The target is a putative zinc ribbon domain-containing protein from Bacteroidota.

Target sequence: MKPSINICQSCGMPMHHLIDFGTNKDSTVNTDYCRFCFVKGKFVDHGITLDQKIEQNIAFEEKRGMRREDATILAHSTLPNLRRWKGLKPVE

Starting nanobody binder: EVQLVESGGGLVQPGGSLTLSCAASGFTVPIDVMAWYRQAPGKKRELVAGVGNSGYTFYMDSVKGRFTISRDNAKNSVYLQMNSLRAEDTAVYYCAAYIITGRTIAGRYWGQGTLVTVSS

All structures and binding changes here are computational predictions, not experimental observations.

## Mutant 1: position 102

Swapping glycine 102 to valine in the binder's CDR3 loop is predicted to leave binding about the same. Glycine only grazes the target's Leu74, while valine rests against its Pro3. The new nonpolar contact brings no evident benefit, so the starting design remains the current lead.

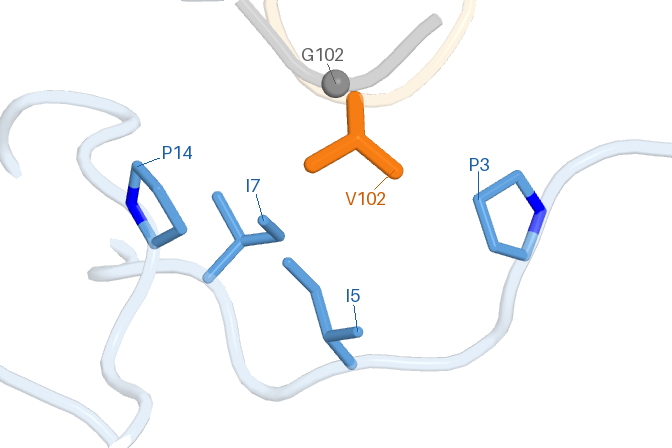
Glycine 102 to valine near target Pro3 and Pro14, with the old residue gray, the new one orange and the target's residues blue. These views use one predicted model apiece and draw its polar contacts as dashes; a bond that most other predictions lack is treated as absent in the text.

## Mutant 2: position 103

Changing arginine 103 to threonine in CDR3 makes little difference to predicted binding and is not kept. Arginine touches target Pro14 and forms a salt bridge with Glu61, but also sits near the positively charged Arg64. Threonine hardly reaches the target, so losing an attraction and a repulsion together may roughly balance out.

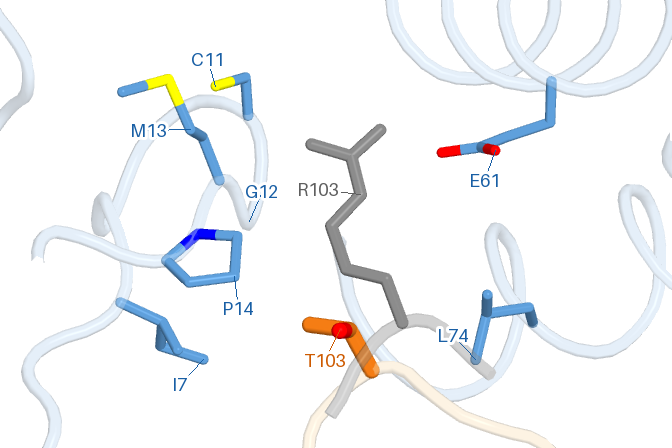
Arginine 103 to threonine, with target Gly12, Pro14, Glu61 and Leu74.

## Mutant 3: position 58

Predicted binding holds steady when CDR2's phenylalanine 58 changes to leucine. The ring lies against target Ile73 and His76, whereas leucine keeps only His76. A smaller hydrophobic side chain seems adequate, but the current lead stays.

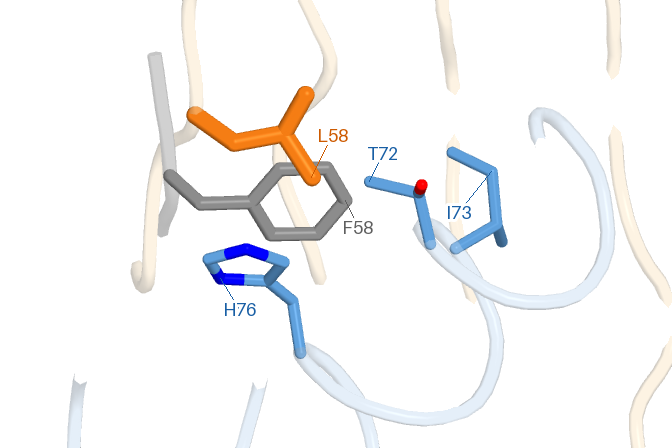
Phenylalanine 58 to leucine beside target Thr72, Ile73 and His76.

## Mutant 4: position 105

Swapping isoleucine 105 to proline in CDR3 is predicted to weaken binding, and the swap is dropped. Isoleucine leans on target Asp70, but the mutant cannot be placed reliably, so its contacts are unknown. Proline restricts the backbone and lacks an amide hydrogen, which might distort the loop.

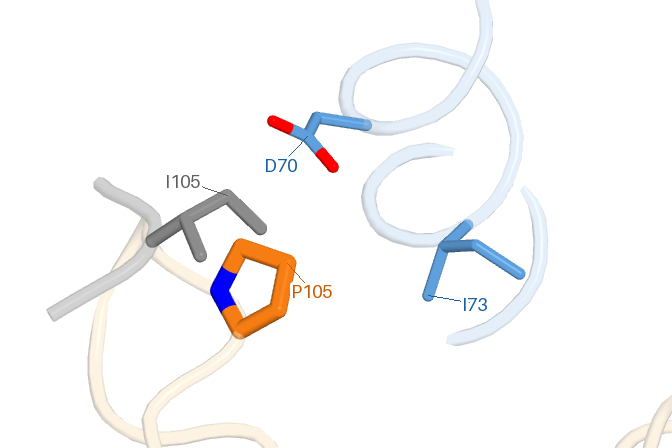
Isoleucine 105 to proline, with target Asp70 and Ile73.

## Mutant 5: position 57

In CDR2, threonine 57 to proline is predicted to strengthen binding, and this mutant becomes the current lead. Neither residue touches the target consistently, so their contacts do not explain the gain. Proline may steady the backbone between the binder's Tyr56 and Phe58, which both meet the target.

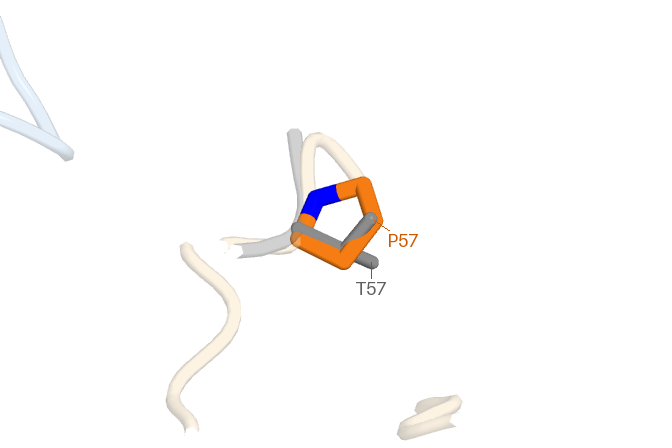
Threonine 57 to proline, with no target residue near enough to draw.

## Mutant 6: positions 54, 58 and 105

This mutant combines serine 54 to glutamine and phenylalanine 58 to leucine in CDR2 with isoleucine 105 to asparagine in CDR3. It is predicted to weaken binding greatly and is set aside.

Beforehand, Ser54 brushes target Asn81, Phe58 meets target Ile73 and His76, and Ile105 meets target Asp70. Afterward, no trustworthy arrangement emerges. Leu58 alone is tolerated in the starting design, which casts suspicion on the other swaps without singling out either.

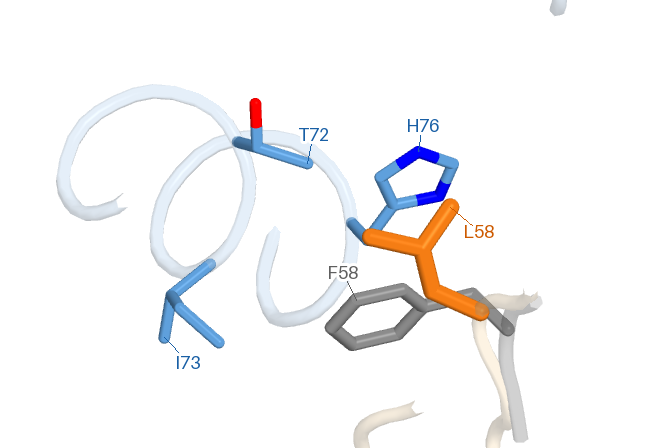
Phenylalanine 58 to leucine near target Thr72, Ile73 and His76, with the mutant overlaid on the earlier design's pose.

## Mutant 7: positions 33, 54 and 98

Valine 33 to methionine in CDR1, serine 54 to threonine in CDR2 and tyrosine 98 to isoleucine in CDR3 are together predicted to strengthen binding. All three enter the current lead.

Where valine touches target Ile73, the longer methionine reaches His76 and Ser77. Thr54 settles against target Pro80 and Asn81, while Ile98 keeps target Ile73 but gives up tyrosine's hydrogen bond to Asp70. Elsewhere, binder Tyr37 and Asn53 gain hydrogen bonds to target Glu69 and Asn81, respectively, and binder Leu47 and Phe58 leave Ile73. This mutant alone cannot show which swap matters.

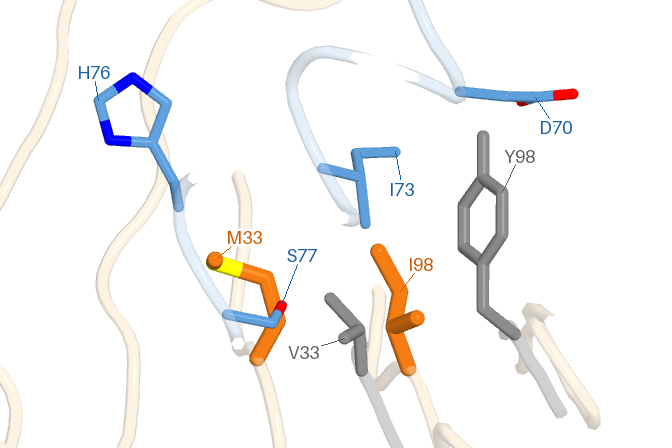
Valine 33 to methionine and tyrosine 98 to isoleucine, with target Asp70, Ile73, His76 and Ser77.

## Mutant 8: position 33

Returning methionine 33 to valine is predicted to weaken binding sharply, so methionine stays. Valine touches target Ile73 and Ser77 but misses His76. Binder Tyr37 also loses target Glu69, and binder Thr54 loses target Pro80. This isolates Met33 as important in the current lead, perhaps because a short, branched side chain fits this helical surface poorly.

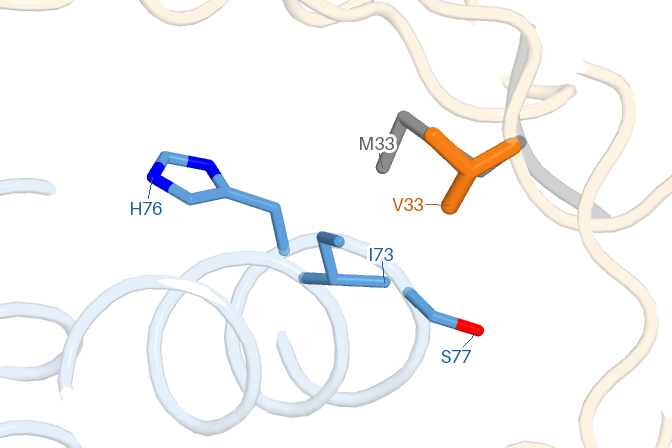
Methionine 33 to valine beside target Ile73, His76 and Ser77.

## Mutant 9: position 98

Reverting isoleucine 98 to tyrosine leaves predicted binding essentially unchanged, and Ile98 stays. Either side chain rests on target Ile73. Binder Met33 and Leu47 gain contact with Ile73 as binder Tyr37 and Arg108 lose target Glu69, apparently an even trade. Position 98 therefore probably contributes little to mutant 7's gain.

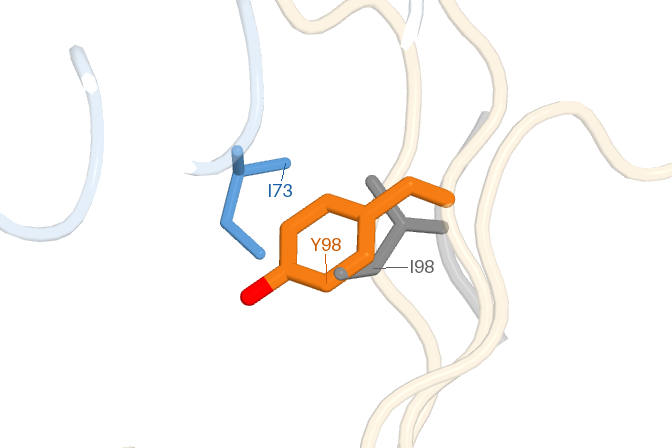
Isoleucine 98 to tyrosine next to target Ile73.

## Mutant 10: positions 54, 58 and 105

Together, threonine 54 to serine, phenylalanine 58 to tyrosine and isoleucine 105 to leucine are predicted to weaken binding severely. None is carried forward.

Tyr58 preserves the ring's contacts with target Thr72 and His76. Ser54, however, loses target Pro80 and only skims Ser77 and Asn81, while Leu105 lets go of target Asp70 and Ile73. Binder Asn53 also loses its hydrogen bond to Asn81. Threonine and isoleucine branch close to the backbone, and that shape may matter here, though the swaps are not separated.

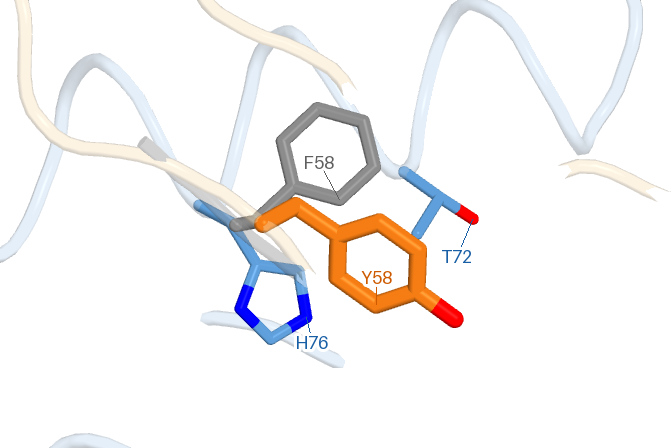
Phenylalanine 58 to tyrosine near target Thr72 and His76, with the old binder overlaid on the new pose.

## Mutant 11: position 100

Isoleucine 100 to leucine, in CDR3, has no clear effect on predicted binding. The side chain trades target Leu74 for Ser77, while binder Arg103 picks up Leu74, possibly compensating. The current lead stands.

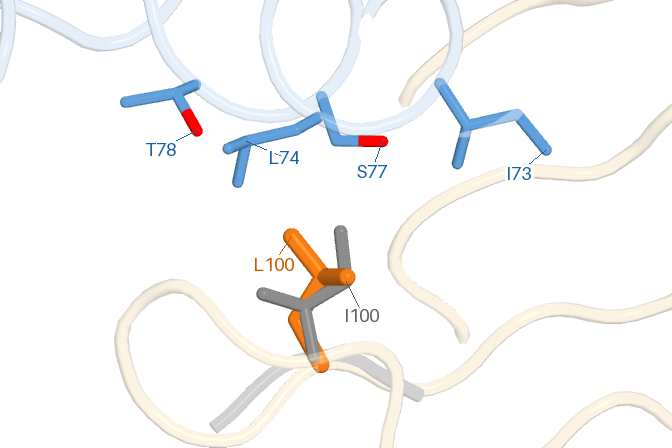
Isoleucine 100 to leucine, with target Ile73, Leu74, Ser77 and Thr78.

## Mutant 12: position 52

Changing glycine 52 to asparagine in CDR2 is predicted to strengthen binding, making this mutant the current lead. Glycine has no lasting contact, whereas asparagine lies against target Ser77 and hydrogen bonds to Asn81 and the backbone of His76 and Ser77. Binder Thr54 gains a hydrogen bond to Asn81 too, though it loses target Pro80. An amide can both donate and accept hydrogen bonds, which probably suits this cluster of polar groups.

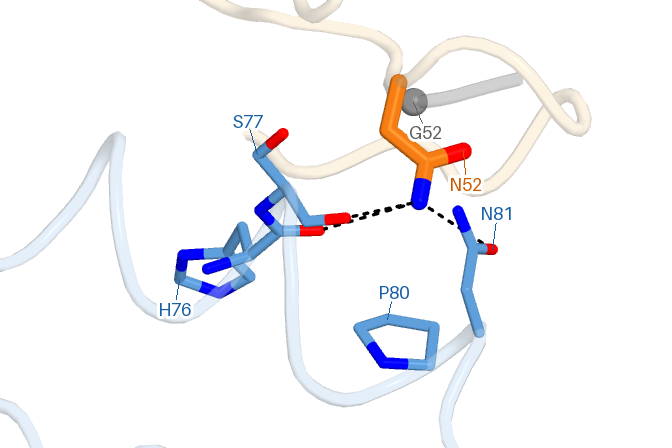
Glycine 52 to asparagine among target His76, Ser77, Pro80 and Asn81.

## Mutant 13: position 98

With Asn52 in place, isoleucine 98 to tyrosine is again predicted to leave binding much as it is. Both residues cover target Ile73. Binder Tyr37 releases target Glu69, while binder Leu47 gains a backbone hydrogen bond to it and contacts target Thr72 and Ile73. The framework seems to have alternative ways of meeting this surface. Ile98 is retained.

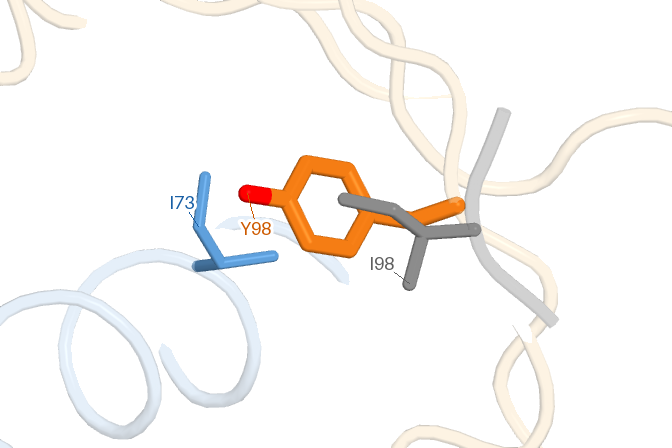
Isoleucine 98 to tyrosine beside target Ile73.

## Mutant 14: position 32

Little changes in predicted binding when CDR1's aspartate 32 goes to serine, and the swap is not adopted. Both residues merely brush target Ser77, suggesting that the negative charge matters little here.

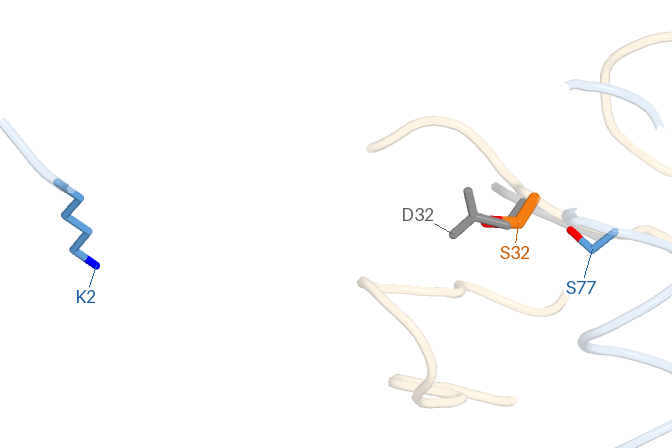
Aspartate 32 to serine, with target Lys2 and Ser77.

## Mutant 15: position 100

Swapping isoleucine 100 to tyrosine is predicted neither to strengthen nor to weaken binding appreciably. Tyrosine keeps target Leu74, hydrogen bonds to its backbone and adds Ile73 and Ser77. Binder Leu47 and Tyr56 also gain contacts, but binder Tyr37 loses target Glu69 and binder Ile105 loses target Asp70. These losses may offset the gains, and Ile100 stays.

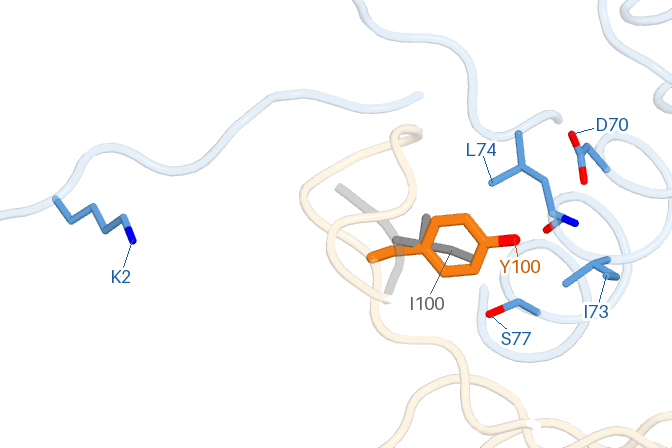
Isoleucine 100 to tyrosine near target Asp70, Ile73, Leu74 and Ser77.

## Mutant 16: positions 33, 53 and 103

Methionine 33 to asparagine in CDR1, asparagine 53 to aspartate in CDR2 and arginine 103 to leucine in CDR3 together leave predicted binding about level. The current lead is unchanged.

Asn33 keeps target Ile73 and loses His76, but hydrogen bonds to Ser77, a possible compensation that valine's side chain cannot offer. Asp53 preserves the hydrogen bond to target Asn81. Leu103 keeps target Pro14 while shedding both the Glu61 salt bridge and the repulsion from Arg64. Opposing effects could be hidden in the combination.

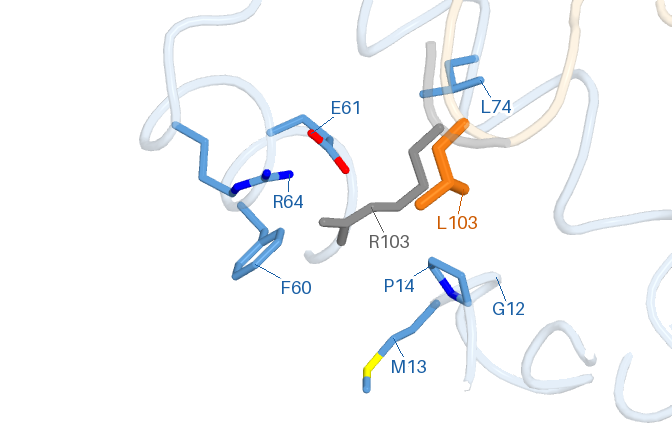
Arginine 103 to leucine, with target Pro14, Glu61 and Arg64.

## The best design

Mutant 12 is the best overall, and is predicted to bind far more strongly than the start, with moderate confidence in its modelled interface. It carries valine 33 to methionine, glycine 52 to asparagine, serine 54 to threonine, threonine 57 to proline and tyrosine 98 to isoleucine.

Final sequence: EVQLVESGGGLVQPGGSLTLSCAASGFTVPIDMMAWYRQAPGKKRELVAGVNNTGYPFYMDSVKGRFTISRDNAKNSVYLQMNSLRAEDTAVYYCAAIIITGRTIAGRYWGQGTLVTVSS

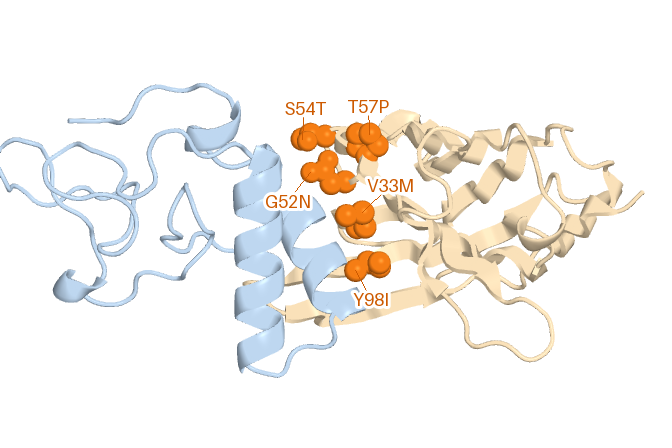
The whole final complex, with the target pale blue, the binder pale orange and side chains that differ from the start as orange spheres.

## What this target wants

The predictions favor a binder that covers the target's helical surface from Glu69 to Asn81, with nonpolar packing around Ile73 and hydrogen bonding around Ser77 and Asn81. The best-supported binder choices are a long, flexible methionine at 33, an asparagine amide at 52 and proline at 57, which probably acts indirectly. Binder Asn53 and Thr54 add hydrogen bonds to target Asn81, while binder Tyr56 covers target Leu50, Ile54 and Pro80.

Binder positions 58, 98 and 100 accept the aliphatic and aromatic side chains tried singly, and the swaps at 32, 102 and 103 make little difference. Extra contacts alone do not ensure stronger predicted binding.

The predictions argue against valine at 33 and proline at 105. They also favor keeping Thr54 and Ile105, more tentatively: every mutant that replaces Ile105 is predicted to weaken binding, but the largest of those losses come with swaps at 54 and 58 as well.